User: The target is a bacterial protein with a putative YkoF thiamin/hydroxymethyl pyrimidine-binding domain. Where does this 63-residue minibinder sit on it?

Target sequence: MSIITAQVSLYPLRQESIGPTIREAVRVFRRRGLNTRVGEMSTLVWGEEQAIFGALQEAFHQAAERGDTVMTVVLSNACPAPGHGSDPAPPGATK

Starting binder: SKEEEEYDRRILRLFKEKVKELKSILKSPDDVKEALRGVIELLPDRLLPKTIRELERIVEEVQ

Folding the sequences together gives this model.
């Protein structure tokens, strides 16, 4: 079992409001027991690898049911989990 | 303030990275612009007016 990190962004197209779509994706991550930190342009999610991929699949499916959707994901097993052995990820300092 | 300017600079940098990312996925400039307008809509209301104008200019120039 390995902990991986995903940086996730959703871009619903041709929708009146995109806030609900983002909130529902975060709800999926949290229901699946994943650690989640919402940023200004992306959401950081970390946890067990299969749980991450399952959550991404569900989040994309739900967003795609509403209409055309772009989801971008950066995955890594090379970074420590946020807050593990280092300062918590401060706003805007992650690069 | 210094904190406001630093925050806005970070937002601009992140936004420019998003432009590149979306252009690599979407073939339509109109779809790229629409996605970017959604990003701006969700940003917090604390941005300086000049930053908002620069964000909008970046969207307008997407090819």
């Amino acid at each position: 079992m390995s902990i991986i990190t995903a940086q996730v962004s959703l871009y619903p197209l041709r929708q009146e409001s995109i806030g609900p779509t983002i909130r529902e994706a975060v709800r999926v991550f949290r229901r699946r027991g994943l650690n989640t930190r919402v940023g200004e342009m992306s959401t950081l999610v970390w946890g067990e690898e299969q749980a991450i991929f399952g959550a991404l699949q569900e989040a994309f499916h739900q967003a795609a049911e509403r209409g055309d959707t772009v989801m971008t994901v950066v995955l890594s097993n090379a970074c420590p989990a946020p807050g593990h052995g280092s300062d918590p990820a401060p706003p805007g300092a992650t690069k | 303030s210094k904190e406001e300017e630093e925050y806005d600079r970070r937002i601009l940098r992140l936004f420019k990275e998003k432009v590149k990312e979306l252009k690599s996925i979407l073939k339509s400039p109109d779809d790229v612009k629409e996605a970017l307008r959604g990003v701006i809509e969700l940003l917090p209301d604390r941005l300086l007016p000049k930053t908002i104008r620069e964000l909008e200019r970046i969207v307008e120039e997407v090819q």

Advisor: The site spans target strand residues S9, Y11, V70 and T72, loop residues including L13, R14, E40 and M41, and a helix bearing I18 and I22. The binder lays two helices across it. All structures and shifts in binding described here come from computation, not measurement.

User: Each variant is compared with the parent sequence, the best design so far. How does F15L+L43N fare?

Advisor: Predicted affinity is far lower. Binder F15, in helix 1, rests against target M41, while binder loop residue L43 only grazes target E40 and M41. With a smaller side chain at 15 and a polar one at 43, no reliable binding arrangement emerges. Either change could be responsible.

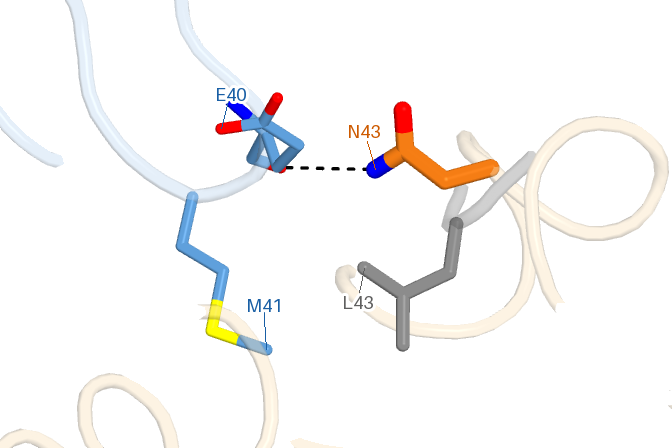
L43N near target E40 and M41, with the old side chain gray, the new one orange and target residues blue. In every panel, a dashed line is a polar contact in that particular model; the text goes by what most predictions agree on, which may be fewer bonds.

User: What about I11F+A35W?

Advisor: This variant has much lower predicted affinity. Binder I11 in helix 1 lies against target E40, and binder A35 in helix 2 against target Y11. Both replacements are larger and may crowd the interface, but the variant cannot be placed with confidence.

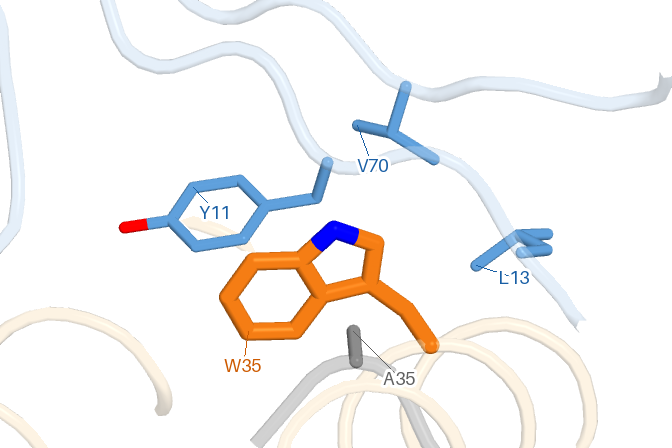
A35W beside target Y11, L13 and V70.

User: And L22Y+L42D?

Advisor: Predicted affinity falls sharply. Binder L22 in helix 1 meets target Y11, and binder L42 in helix 2 meets target I18 and I22. Tyrosine adds bulk, and aspartate brings a charge toward nonpolar side chains. Either might hurt, though the new contacts are uncertain.

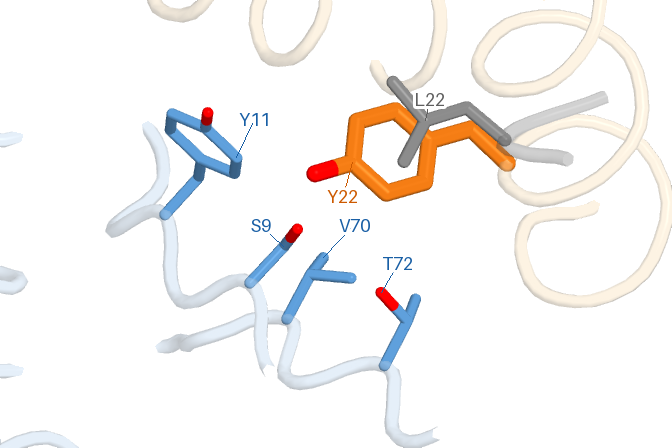
L22Y with target S9, Y11, V70 and T72.

User: What does A35W+V39L do?

Advisor: It lowers predicted affinity greatly. Both helix 2 residues contact target Y11, and binder V39 also touches target M41. Enlarging them leaves no dependable model of the complex, suggesting that space here is limited.

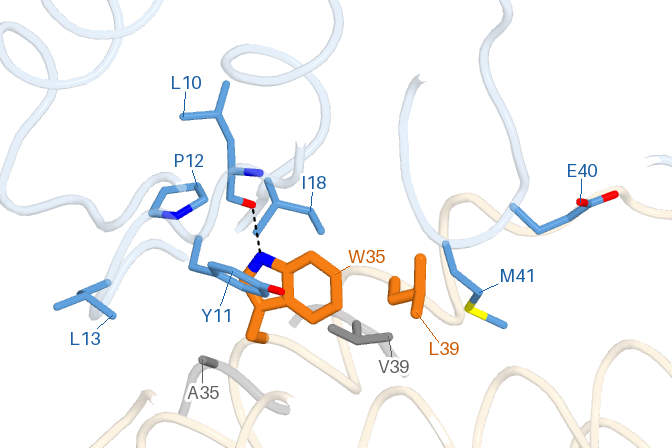
A35W+V39L amid target L10, Y11, P12, L13, I18, E40 and M41.

User: How about E34A?

Advisor: Predicted affinity is lower. Binder E34, in helix 2, leans on target L13 and R14, forming a salt bridge with R14 and a hydrogen bond to its backbone. Alanine still touches R14 but loses those polar interactions. A new backbone hydrogen bond between binder D30 and target R14 apparently cannot compensate.

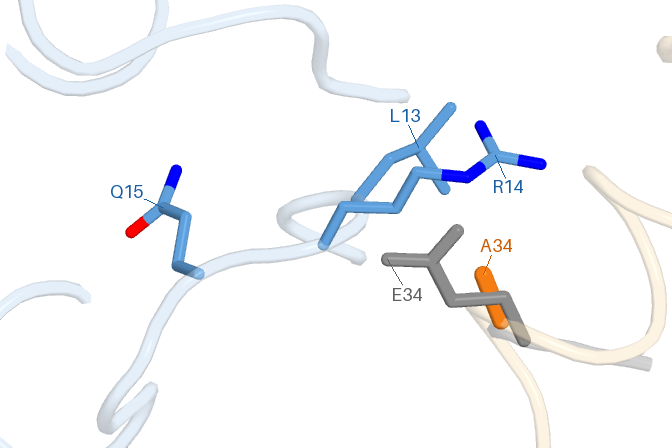
E34A next to target L13, R14 and Q15.

User: What happens with Y7Q?

Advisor: Predicted affinity is about the same, so the change is not kept. Binder Y7, in helix 1, touches and hydrogen-bonds to target E40, whereas glutamine makes no lasting contact. Elsewhere, binder L43 settles against target E40, and binder E21 loses its hydrogen bond to target T72. The tyrosine seems dispensable.

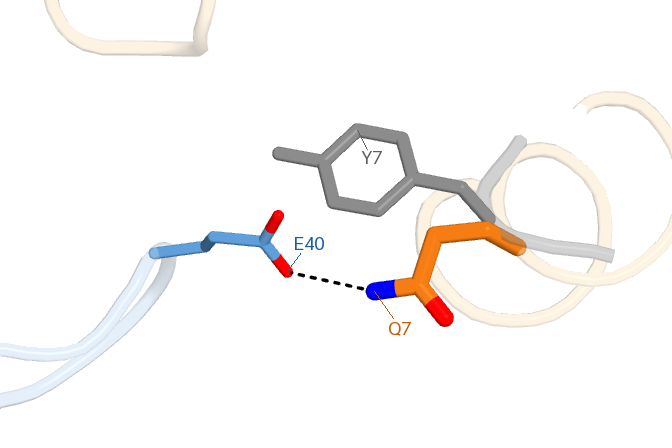
Y7Q near target E40.

User: And K18R?

Advisor: Predicted affinity is higher, and this becomes the parent sequence. Binder K18, in helix 1, hydrogen-bonds to target S9 and Y11 and lies against M41. Arginine keeps the Y11 bond and M41 contact. Binder L43 gains contact with target E40, while binder E21 loses its bond to target T72. Arginine's broad, flat tip may fit better, though the contacts alone do not explain the gain.

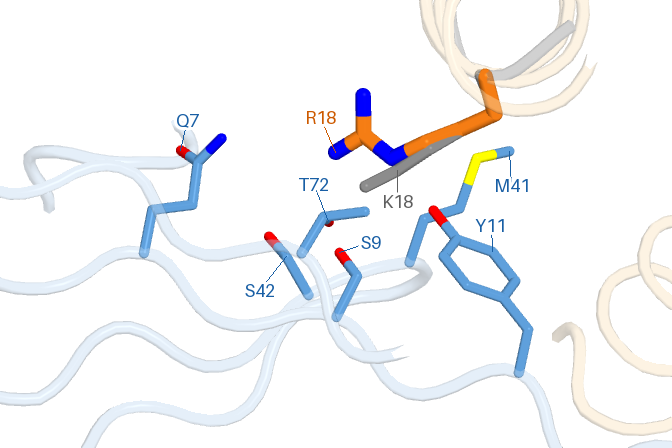
K18R among target Q7, S9, Y11, M41, S42 and T72.

User: What comes of R18L+L43T?

Advisor: Much lower predicted affinity, with no trustworthy placement of the binder. Leucine cannot supply binder R18's hydrogen bond to target Y11, and threonine offers less nonpolar surface than binder L43 for target E40 and M41. Their effects cannot be separated.

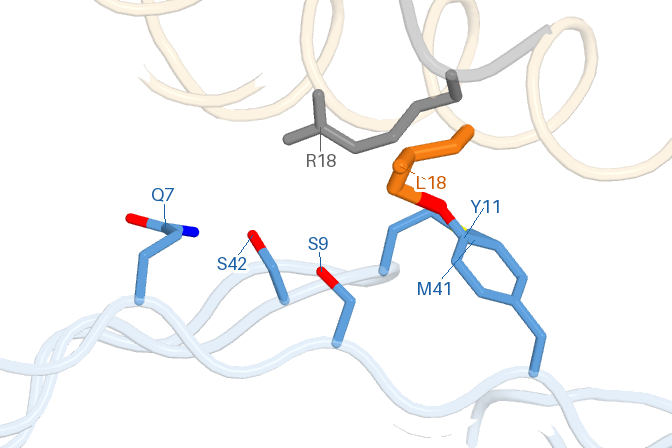
R18L with target Q7, S9, Y11, M41 and S42.

User: How does L22V+V39N compare?

Advisor: Its predicted affinity is far lower. Binder V22 still reaches target Y11. Binder N39 also touches Y11 and hydrogen-bonds to the target L10 backbone, but gives up target M41. Binder A35 loses target Y11, although binder R18, E21 and L26 gain contacts. The added interactions probably cannot repay poorer nonpolar packing.

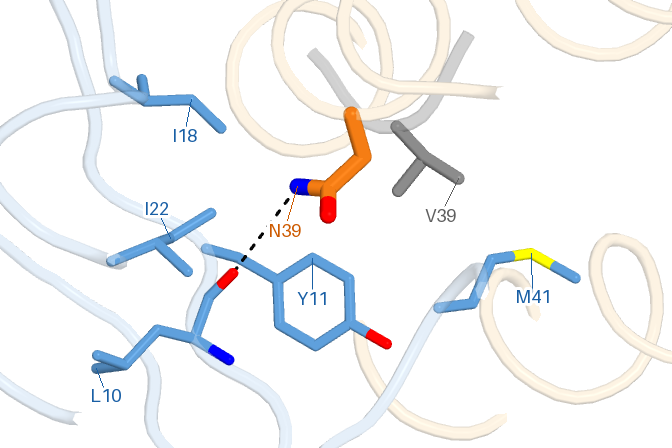
V39N amid target L10, Y11, I18, I22 and M41.

User: What about L42Q?

Advisor: Predicted affinity is essentially unchanged, and the parent sequence stays. Glutamine lies against target I18 and I22 as leucine does, so this position appears to accept a neutral polar side chain of similar reach.

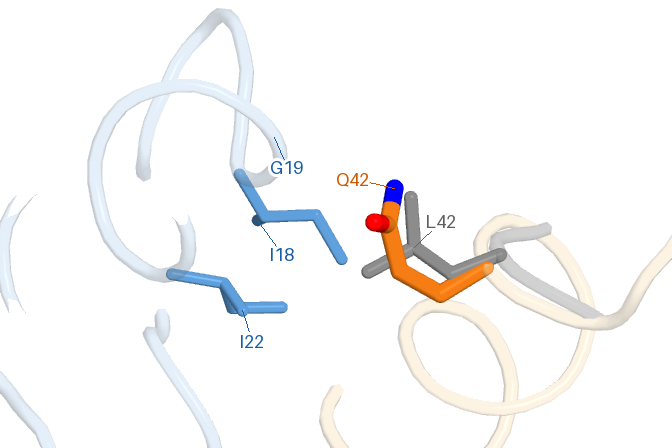
L42Q beside target I18, G19 and I22.

User: And L22F?

Advisor: Predicted affinity drops steeply. Binder L22 sits against target Y11, but with phenylalanine no convincing complex is found. Both side chains are hydrophobic, so the ring's size or shape is the likely problem.

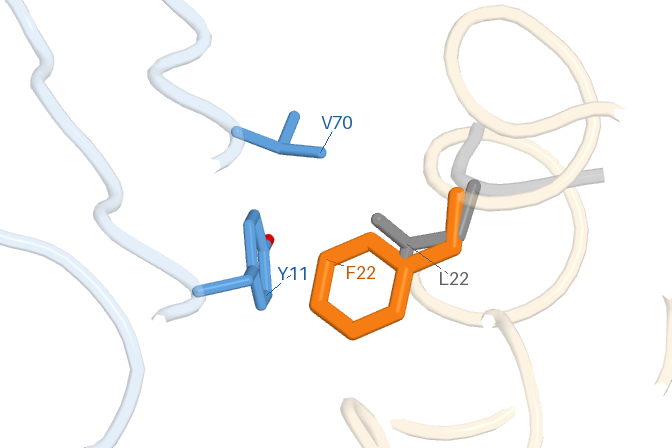
L22F laid onto the parent sequence's pose, with target Y11 and V70.

User: What does E21D+L42Q give?

Advisor: Higher predicted affinity, and both changes carry forward. Binder E21, in helix 1, touches target T72, while the shorter aspartate has no stable contact. Binder Q42 retains target I18 and I22, and binder R18 loses its hydrogen bond to target Y11. Since L42Q alone is neutral, the gain points to E21D, by itself or in combination. The contacts do not show why.

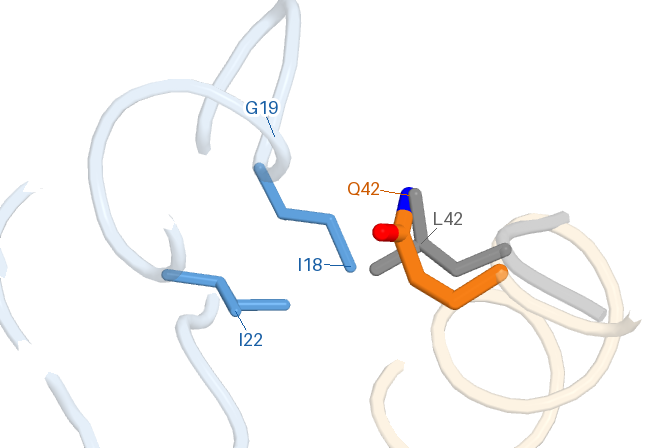
L42Q with target I18, G19 and I22.

User: What if R18K is made now?

Advisor: Predicted affinity goes down. Both side chains contact target M41, and lysine even adds a hydrogen bond to target S9. Arginine is thus favored in both backgrounds, and an extra hydrogen bond need not mean tighter predicted binding.

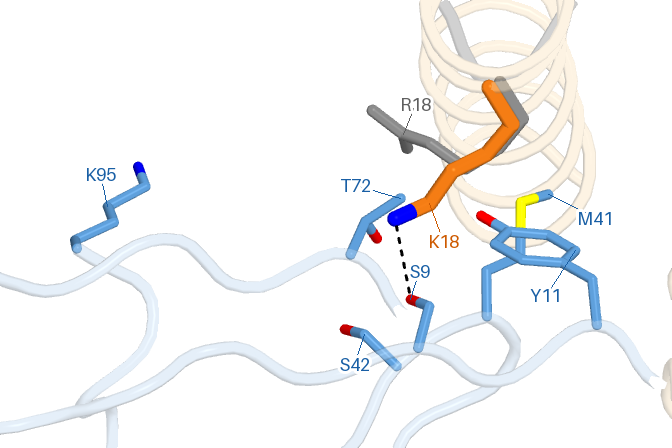
R18K among target S9, Y11, M41, S42, T72 and K95.

User: How about E4Q?

Advisor: Predicted affinity holds level, so the change is not adopted. Neither side chain at this helix 1 position consistently reaches the target, which may be why removing the charge matters little.

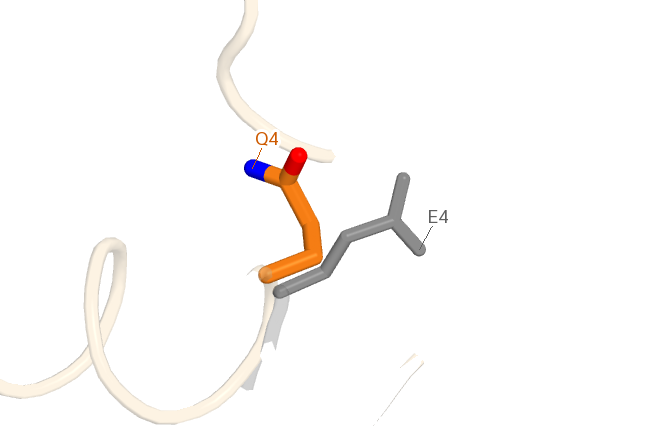
E4Q, with no target residue close enough to draw.

User: And V39I?

Advisor: Predicted affinity is far lower. Isoleucine touches target Y11 and M41 just as valine does, so the contacts reveal no cause. A snug space that cannot take an extra carbon is plausible, and would fit the loss with A35W+V39L.

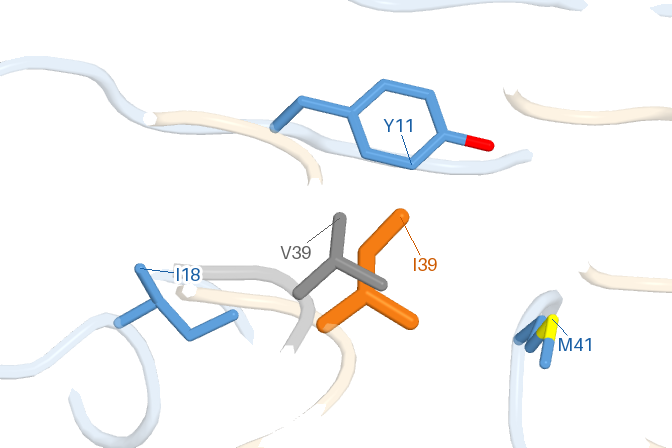
V39I beside target Y11, I18 and M41.

User: How does E4Q+D21T fare?

Advisor: Predicted affinity rises, making this the parent sequence. Binder position 4 stays off the interface. Unlike aspartate, binder T21 brushes target T72, and binder R18 regains its hydrogen bond to target Y11. With E4Q neutral alone, D21T is the likelier contributor, perhaps because removing a nearby negative charge frees the arginine to face the target.

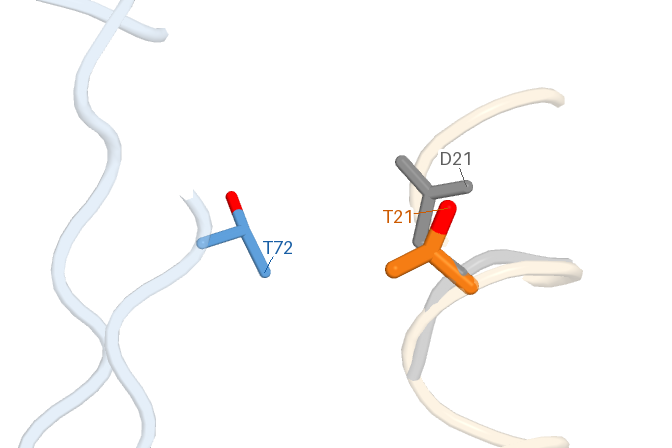
D21T near target T72.

User: What about R10Q+L22I?

Advisor: Predicted affinity is much lower. Binder R10, in helix 1, forms a salt bridge with target E40, whereas glutamine touches target P88. Binder I22 keeps leucine's contacts with target Y11 and V70, and binder L14 and R46 pick up target P88 and P90, respectively. The lost charge pair or isoleucine's different branching could be to blame.

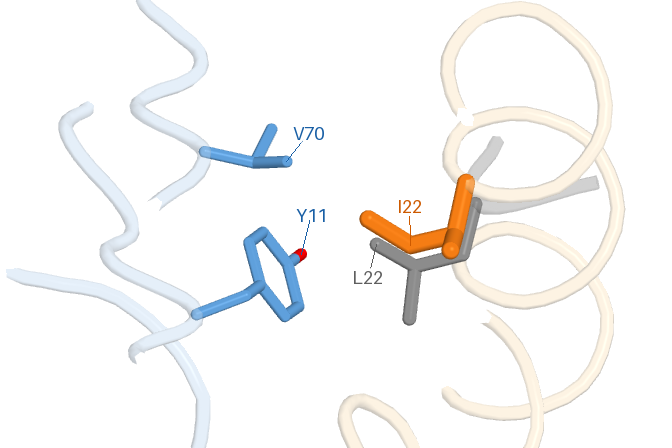
L22I next to target Y11 and V70.

User: What does E34L do?

Advisor: It brings a large fall in predicted affinity. In this parent sequence, binder E34 contacts target L13 and hydrogen-bonds to the target R14 backbone, while leucine merely skims R14. Together with E34A, this suggests that glutamate's polar tip matters.

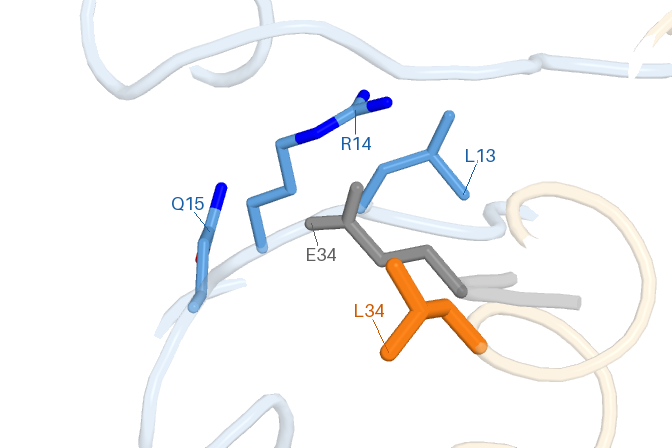
E34L with target L13, R14 and Q15.

User: And I11W?

Advisor: Predicted affinity is far lower. Tryptophan meets target M41 instead of E40. Meanwhile binder L14, I25 and E34 lose their packing against target M41, V70 and L13, respectively. Such scattered losses suggest that the bulky ring shifts the whole binder.

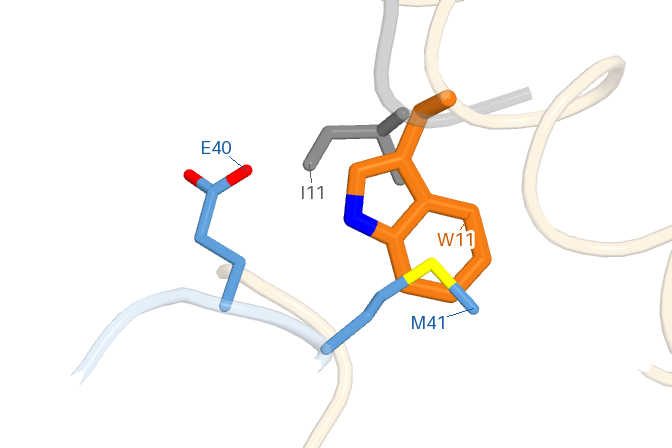
I11W beside target E40 and M41.

User: Which design is best overall?

Advisor: The one carrying E4Q+K18R+E21T+L42Q relative to the start. Its predicted affinity is far higher than the starting binder's, and its interface is modelled with confidence.

Final binder: SKEQEEYDRRILRLFKERVKTLKSILKSPDDVKEALRGVIEQLPDRLLPKTIRELERIVEEVQ

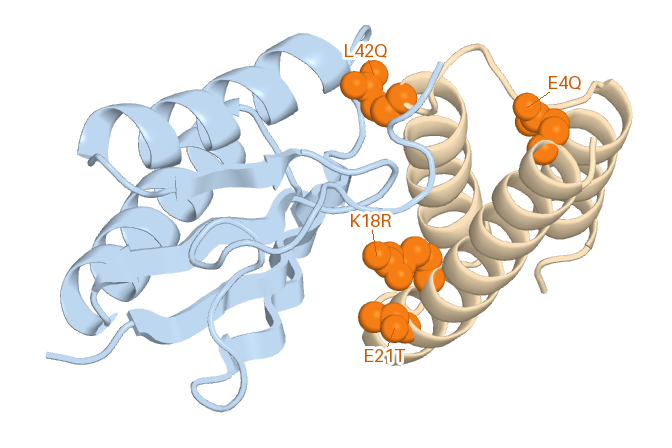
The whole final complex, with the target pale blue, the binder pale orange and side chains that differ from the start as orange spheres.

User: What does this target want from a binder?

Advisor: The predictions favor a closely fitted nonpolar surface over target Y11, M41 and V70, supplied by binder L14, F15, L22, I25, L26, A35 and V39. The clearest evidence is for leucine at 22 and valine at 39, along with isoleucine at 11 beside target E40. The others are either unvaried or changed only in pairs.

Around that core, they favor arginine at binder position 18, facing target Y11 and M41, and glutamate at 34, reaching the target R14 backbone. A small neutral threonine appears to suit binder position 21, while 42 accepts leucine or glutamine. The salt bridge from binder R10 to target E40 may also be worth keeping.

For predicted affinity, avoid extra bulk at binder positions 11, 22, 39 and probably 35, and avoid nonpolar replacements at 34.